The target was lipoprotein spr from Bacteroidales.

Target sequence: MFGLVYRIYRKAYRTQVSRSSEQLKAQSRKVSKSNLQEGDLVFFSNHRSSKRVGHVGIYLKDRKFIHASTGRGVIISSLDEPYYRKHWICGGRVR

Starting nanobody, numbered sequentially along the chain: QVQLVESGGGLVQAGGSLRLSCAASGSISSSYLLGWYRQAPGKQRELVAVIFSPRFTIYADSVEGRSTISSDNAKNTVYLQLSSLKPEDTAVYYCNAQDVSSSSSPHAENYWGQGTQVTVSS

In silico complex, binder last:
Amino acid sequence: MFGLVYRIYRKAYRTQVSRSSEQLKAQSRKVSKSNLQEGDLVFFSNHRSSKRVGHVGIYLKDRKFIHASTGRGVIISSLDEPYYRKHWICGGRVR
Amino acid sequence: QVQLVESGGGLVQAGGSLRLSCAASGSISSSYLLGWYRQAPGKQRELVAVIFSPRFTIYADSVEGRSTISSDNAKNTVYLQLSSLKPEDTAVYYCNAQDVSSSSSPHAENYWGQGTQVTVSS
Repeated sequence: MFGLVYRIYRKAYRTQVSRSSEQLKAQSRKVSKSNLQEGDLVFFSNHRSSKRVGHVGIYLKDRKFIHASTGRGVIISSLDEPYYRKHWICGGRVR
Repeated sequence: QVQLVESGGGLVQAGGSLRLSCAASGSISSSYLLGWYRQAPGKQRELVAVIFSPRFTIYADSVEGRSTISSDNAKNTVYLQLSSLKPEDTAVYYCNAQDVSSSSSPHAENYWGQGTQVTVSS
């Protein structure tokens, strides 16, 4: 999961990011949902009450983000989906 | 509904170039994530490139620096320019479209073409 985001982000933005999800979050400047821009990171937990990063995506537009899928593809999901709303931690910007 | 038809594949010598085209039967707009994937014999389908906007493009490591994805919304067409082709680029190339504006089920609005064969000879 983080391997795909790491690989894509390094190539797309020429920015070396940490392989650790917590170090990646610490490397980034926090961004609120209302200030997200194309290319920003979006961080989610695996457990709804946790602040521990379990999942990372890249923001596109209109509250949608791209993230890894099984089978080496990419999928689009919404920040407004119940799962991603409940698991939201923060946005992040590394550039 | 979007139907995708790839073209531009064929036999090419190593070091050569090829431009793949993907014609969409419906309007492709700024709300679509467009992409190219490929599948070589005995391998899993893999990402080649995706484009969301002129400033948001993503390339697989294997084709970075040797490929360019672009779209022409007026022609409902997405392109993949491949250069410095290698025998390992031999695969069936598939066009993909995902509707970003679809909020209910992004997977259900995921469209694929039938593929076009690219064969790179040494």

Every structure and binding effect described here was computed, not measured.

The first design combined F52S/N110H in the nanobody, and computed binding stayed about level. In CDR2, Phe52 had rested against the target's Glu38, Leu60 and Lys61. Serine gave up that packing but made hydrogen bonds to Glu38 and, through backbone, to Lys61, and the nanobody shifted. Polar contacts may have offset the missing ring. Position 110 had no lasting contact with either side chain. The starting nanobody remained the parent sequence.

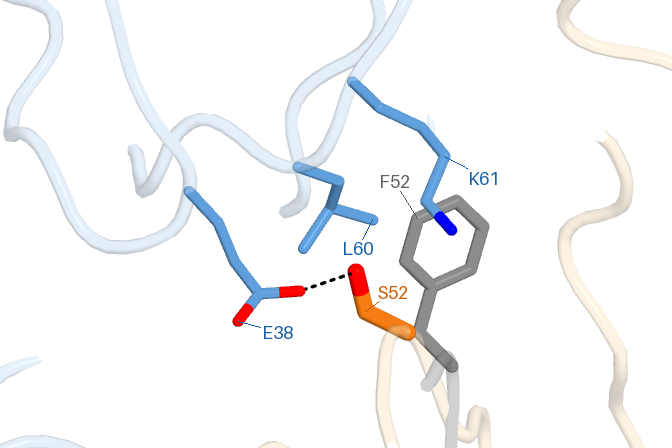
F52S beside the target's Glu38, Leu60 and Lys61, with the old side chain in gray, the new one in orange and target residues in blue. In every panel, a dashed line is a polar contact in that particular model; a bond that most other predictions lack is treated as absent in the text.

With L33F/F56L, the modelled interface deteriorated. Leu33 in CDR1 had sat on the target's Ile66 and Ile76; phenylalanine kept Ile76 but traded Ile66 for Leu60 and Lys61 as the nanobody moved. In CDR2, Phe56 had lain against the target's Glu38, Ile58 and Leu60, whereas leucine only grazed its surroundings. Both substitutions preserved hydrophobic character, so shape was the likelier problem, though either could have been responsible.

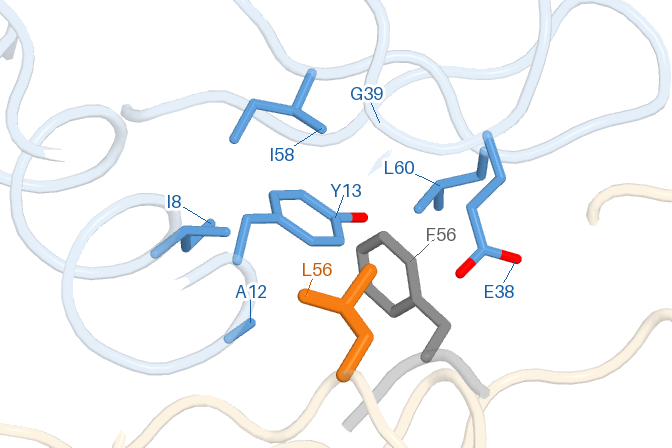
F56L among the target's Ile8, Tyr13, Glu38, Ile58 and Leu60.

I58P/S102T was predicted to diminish binding sharply, and the complex could no longer be modelled reliably. The nanobody's Ile58 had touched Ile8 on a target helix, while Ser102 in CDR3 only brushed the target's Lys64. Proline removes a backbone hydrogen-bond donor and may have distorted the end of CDR2, but its effect was not separated from the threonine's.

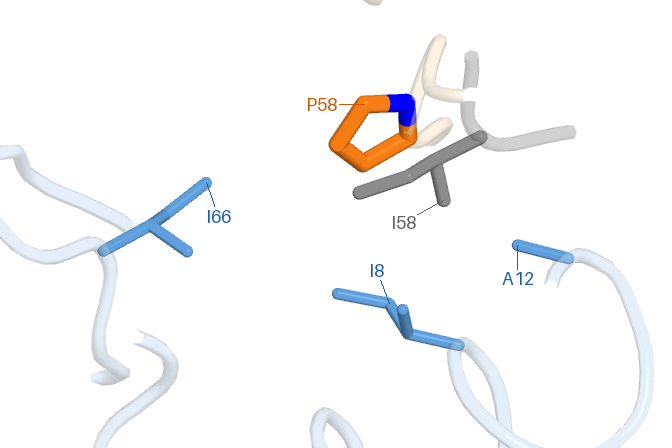
I58P near the target's Ile8, Ala12 and Ile66.

Y32M left computed binding essentially unchanged and was not kept. Neither tyrosine nor methionine at this CDR1 position held a contact with the target, even though the neighbouring Leu33 was part of the interface.

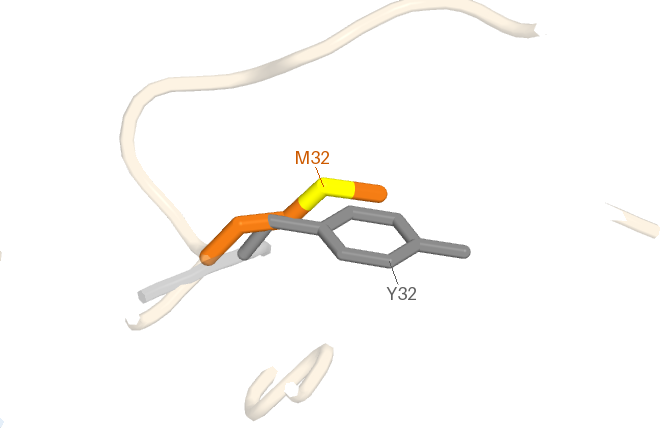
Y32M, with no target residue close enough to draw.

The next design, S30R/S101R, performed much like the parent sequence in silico. Position 30 in CDR1 stayed out of contact. In CDR3, Ser101 had skimmed the target's Lys64, and arginine skimmed both Lys64 and Asp62 without forming a salt bridge. Elsewhere, the nanobody's Ser53 lost its hydrogen bond to the target's Glu38. The added positive charge brought no evident benefit, and both substitutions were dropped.

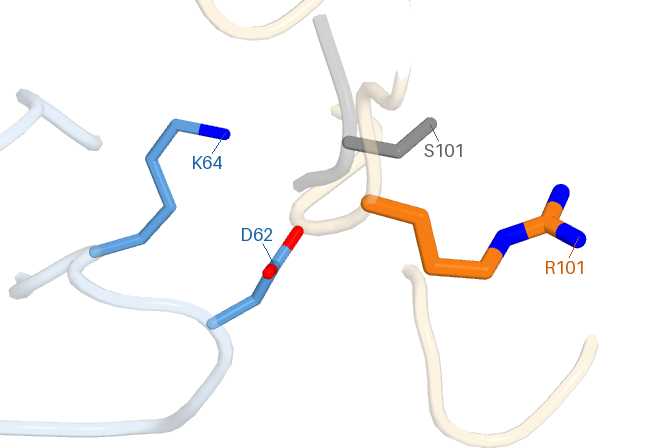
S101R next to the target's Asp62 and Lys64.

F56Y/I58S also made little difference to predicted binding. Tyr56 kept the packing against the target's Glu38 and Leu60, left its Ile58, and reached Ile8, Ala12 and Tyr13. It also formed hydrogen bonds with Tyr13 and Glu38, while Ser58 still touched Ile8. The nanobody shifted, gaining some hydrophobic contacts but losing the bond from its Ser53 to Glu38. A longer list of contacts did not add up to a better design, so the parent sequence stood.

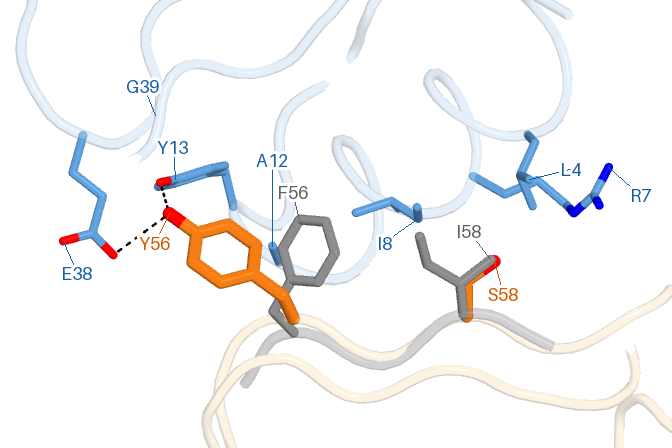
F56Y/I58S with the old binder laid onto the new pose, near the target's Leu4, Ile8, Ala12, Tyr13 and Glu38.

The L33W/S101L design was expected to be a far weaker binder and had no dependable placement on the target. Tryptophan may have been too bulky for the spot Leu33 filled against the target's Ile66 and Ile76. Leucine at 101 also replaced a small polar residue beside the target's charged Lys64, so the cost could not be assigned to one position.

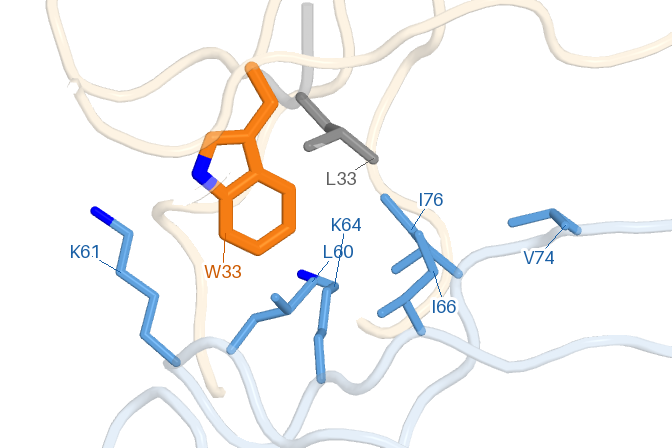
L33W surrounded by the target's Leu60, Lys61, Lys64, Ile66, Val74 and Ile76.

S102K had no appreciable effect on computed binding and was set aside. Serine had made only glancing contact with the target's Lys64, and lysine made no persistent contact at all. A flexible side chain at the edge of an interface can often turn toward solvent, which might explain why the like charges cost nothing.

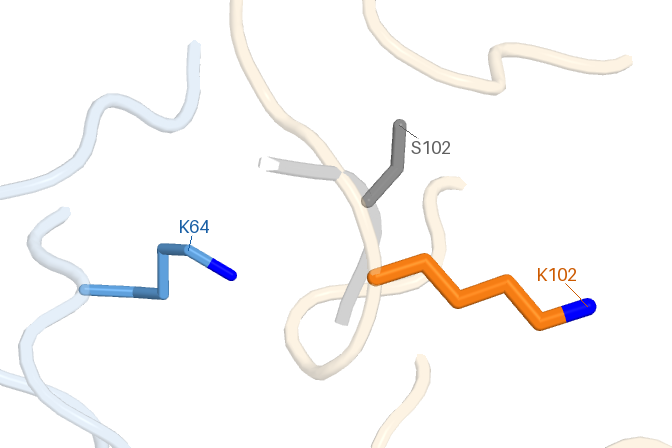
S102K near the target's Lys64.

F52S/R55G, both in CDR2, underperformed in silico and gave no trustworthy model of the complex. Phe52 had covered the target's Glu38, Leu60 and Lys61, while Arg55 only approached Glu38. Because F52S had been tolerated alongside N110H, suspicion fell on the glycine or on the pairing. Removing a large ring while making the loop more flexible may have left CDR2 poorly anchored.

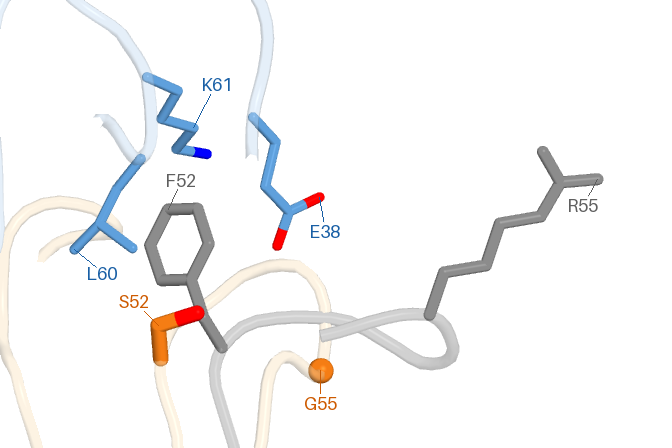
F52S/R55G beside the target's Glu38, Leu60 and Lys61.

Computed binding went down with L33V alone, and the nanobody's position became uncertain. Valine is hydrophobic but shorter than leucine, and it probably could not reach the target's Ile66 and Ile76 as well. Together with the phenylalanine and tryptophan designs, this suggested a site with a narrow preference for leucine's size and shape.

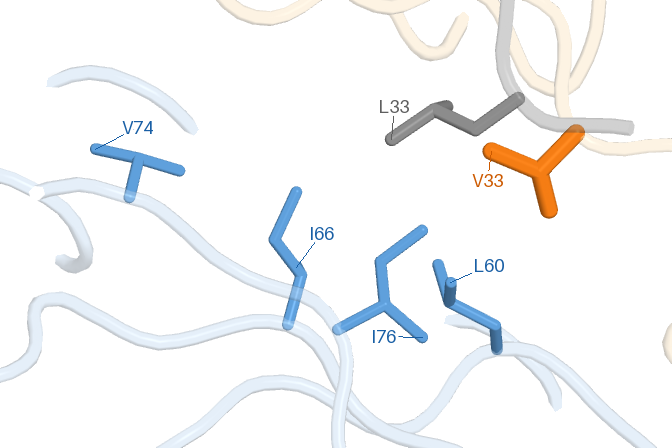
L33V facing the target's Leu60, Ile66, Val74 and Ile76.

F56D caused the modelled interface to deteriorate severely, leaving no reliable bound arrangement. Phe56 had covered the target's hydrophobic Ile58 and Leu60, right beside Glu38. Aspartate removed that nonpolar surface and brought a negative charge close to another, a combination likely to be costly.

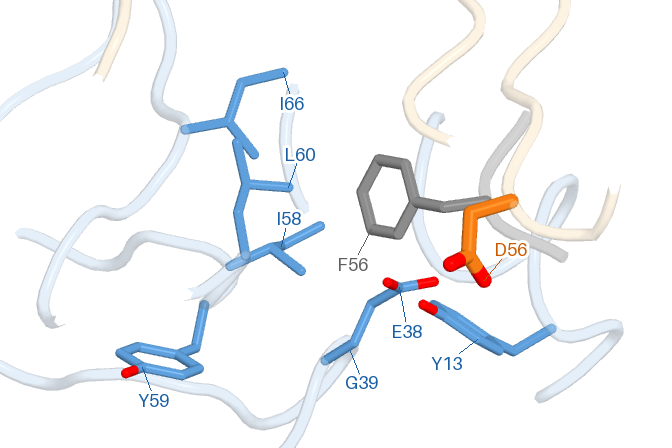
F56D laid onto the earlier design's pose, near the target's Tyr13, Glu38, Ile58, Leu60 and Ile66.

F56A/P106E was predicted to diminish binding greatly, again without a credible model of the complex. Alanine offered little to replace the ring against the target's Ile58 and Leu60. Meanwhile, Pro106 in CDR3 had lightly touched the target's Ser77 and Glu81, so glutamate there both loosened the backbone and risked charge repulsion. Either change could have contributed.

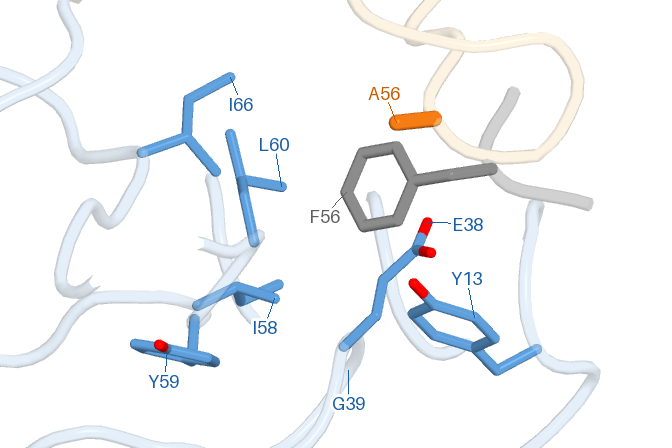
F56A near the target's Tyr13, Glu38, Ile58, Leu60 and Ile66.

With F56I/H107P, the modelled interface improved, and this design became the parent sequence. Ile56 retained only the contact with the target's Glu38, while the nanobody's Ile58 gained one with the target's Ile66. Neither histidine nor proline at 107 engaged the target. The compact, branched isoleucine may have let CDR2 settle differently, or proline may have steadied CDR3. The contacts alone did not show which mattered.

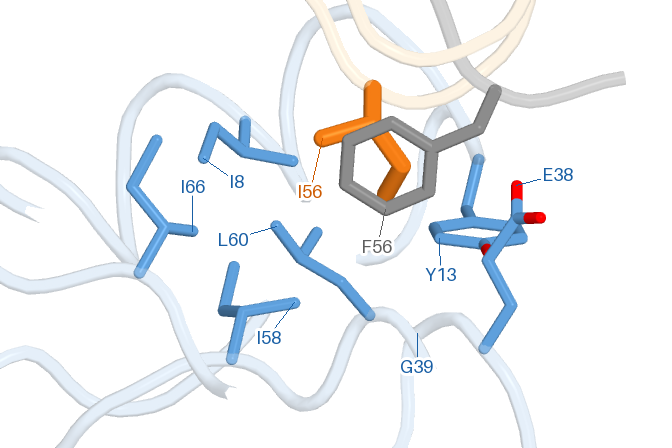
F56I among the target's Ile8, Tyr13, Glu38, Ile58, Leu60 and Ile66.

I58P, made alone on the new parent sequence, was expected to give a weaker binder. The nanobody's Ile58 had spanned the target's Leu4, Ile8 and Ile66, and proline no longer reached Leu4. The nanobody shifted, separating its Leu33 from Ile66 and its Ser31 from the target's Lys61, and breaking the salt bridge from its Glu64 to the target's Arg10. Since serine had been tolerated here alongside F56Y, proline's backbone constraint may have mattered more than the lost bulk.

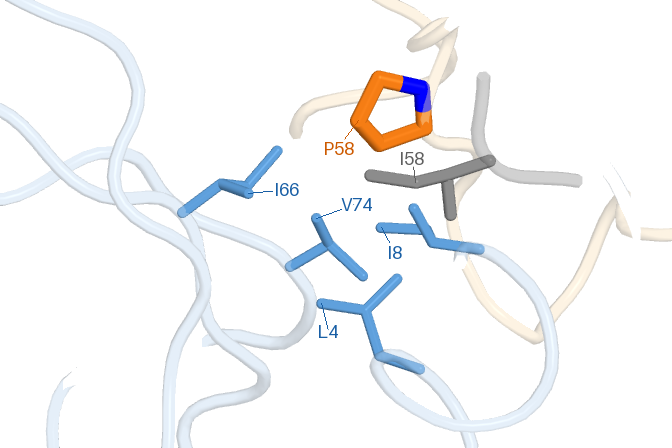
I58P beside the target's Leu4, Ile8, Ile66 and Val74.

A108L was predicted to boost binding and was carried forward. Alanine at this CDR3 position had made no stable contact, but leucine reached Ile76 on a target strand. The nanobody's Pro106 also settled against the target's Ser77, while its Gln98 let go of Ile76. A longer nonpolar side chain probably covered that hydrophobic residue better than the polar glutamine had.

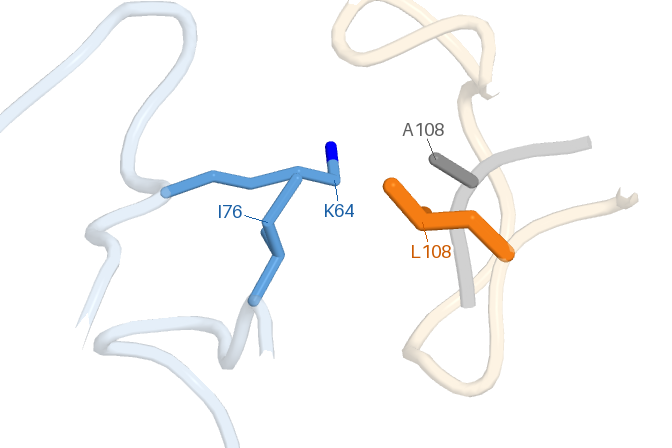
A108L next to the target's Lys64 and Ile76.

The V100G design underperformed its parent sequence in silico. Val100 in CDR3 had nestled against the target's Leu60, Lys61 and Lys64 and made a backbone hydrogen bond to Lys64. Glycine lost that bond and only grazed Lys64 and Ile76. The nanobody's Ser31 and Phe52 also lost contacts, which new ones around the target's Val74 and Ile75 did not make up for. Valine apparently both supplied packing and held the backbone in place for bonding.

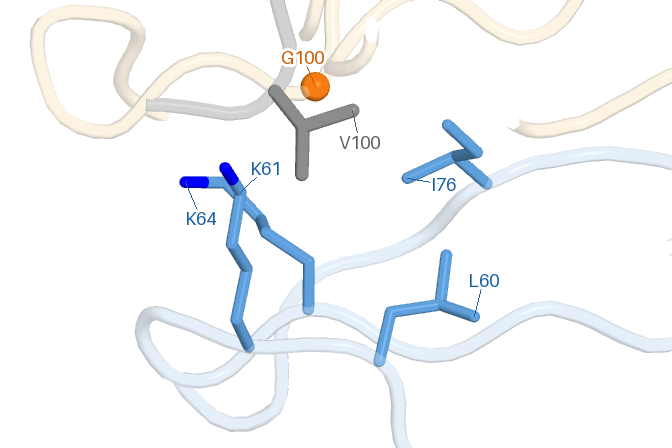
V100G near the target's Leu60, Lys61, Lys64 and Ile76.

Computed binding went up with S105P/N110H, which became the parent sequence. Neither CDR3 position held a contact with the target before or after. Yet the nanobody's Ser101 gained a hydrogen bond to the target's Asp62, its Pro106 met Lys64, and its Ile56 reached Leu60. A run of prolines from 105 to 107 may have stiffened the loop in a useful shape. N110H had brought no gain when paired with F52S, but neither substitution was tested alone.

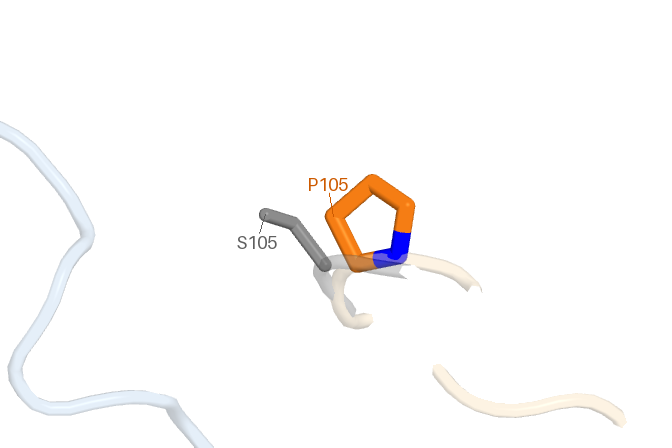
S105P, with no target residue near enough to be shown.

S101Y was expected to make a much weaker binder, and no convincing complex emerged. Ser101 had been hydrogen-bonded to Asp62 in a target loop, and tyrosine's hydroxyl sits too far from the backbone to substitute directly. Arginine had been tolerated here in an earlier parent sequence, while leucine had appeared in a poorly performing pair. This charged patch may therefore accept small or flexible polar residues more readily than bulky hydrophobic ones.

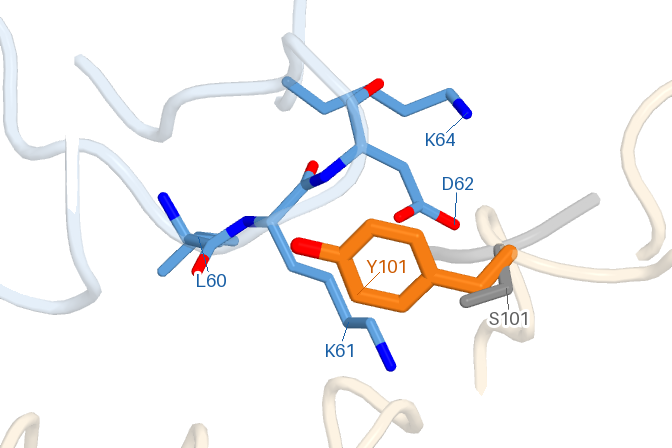
S101Y laid onto the earlier design's pose, beside the target's Leu60, Lys61, Asp62 and Lys64.

The best design overall carried F56I/S105P/H107P/A108L/N110H. It far outperformed the starting nanobody in silico, although its modelled interface was only moderately certain.

Final sequence: QVQLVESGGGLVQAGGSLRLSCAASGSISSSYLLGWYRQAPGKQRELVAVIFSPRITIYADSVEGRSTISSDNAKNTVYLQLSSLKPEDTAVYYCNAQDVSSSSPPPLEHYWGQGTQVTVSS

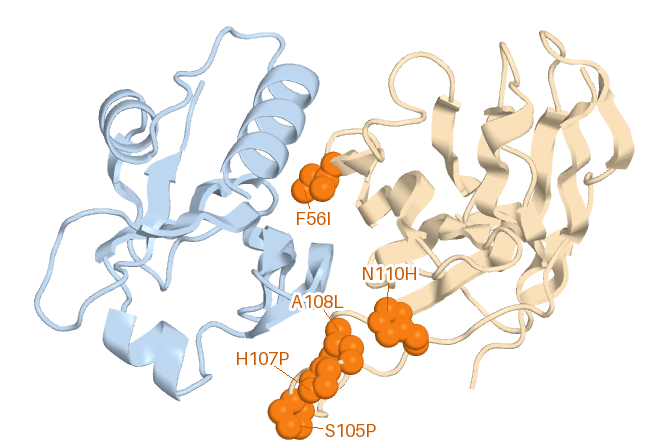
The final complex, with the target in pale blue, the nanobody in pale orange and the side chains that differ from the start as orange spheres.

For this target, the predictions favored well-fitted hydrophobic side chains over the strand residues Leu60, Ile66 and Ile76. On the nanobody, that meant leucine at 33, valine at 100 and leucine at 108, each supported by a single-substitution comparison. Isoleucine at 58 linked this surface to the target's helical Leu4 and Ile8. Position 56 appeared to need a substantial uncharged side chain: isoleucine featured in the best design, and phenylalanine and tyrosine were workable, though leucine fared worse when paired with L33F. Phe52 also covered Leu60, but serine could stand in for it in one pairing.

Around that core, the modelled interface favored polar partners. The nanobody's Ser53 and Ser101 bonded to the target's Glu38 and Asp62, its Val100 and Ser102 made backbone hydrogen bonds with Lys64, and its framework Asp61 and Glu64 faced the target's Arg7 and Lys11. Prolines at 105 and 107 accompanied predicted gains, perhaps by shaping CDR3. The predictions argued against aspartate at 56, valine at 33, proline at 58, glycine at 100 and tyrosine at 101 and, less directly, against aromatics at 33 and alanine at 56. Extra positive charge at the edges earned nothing.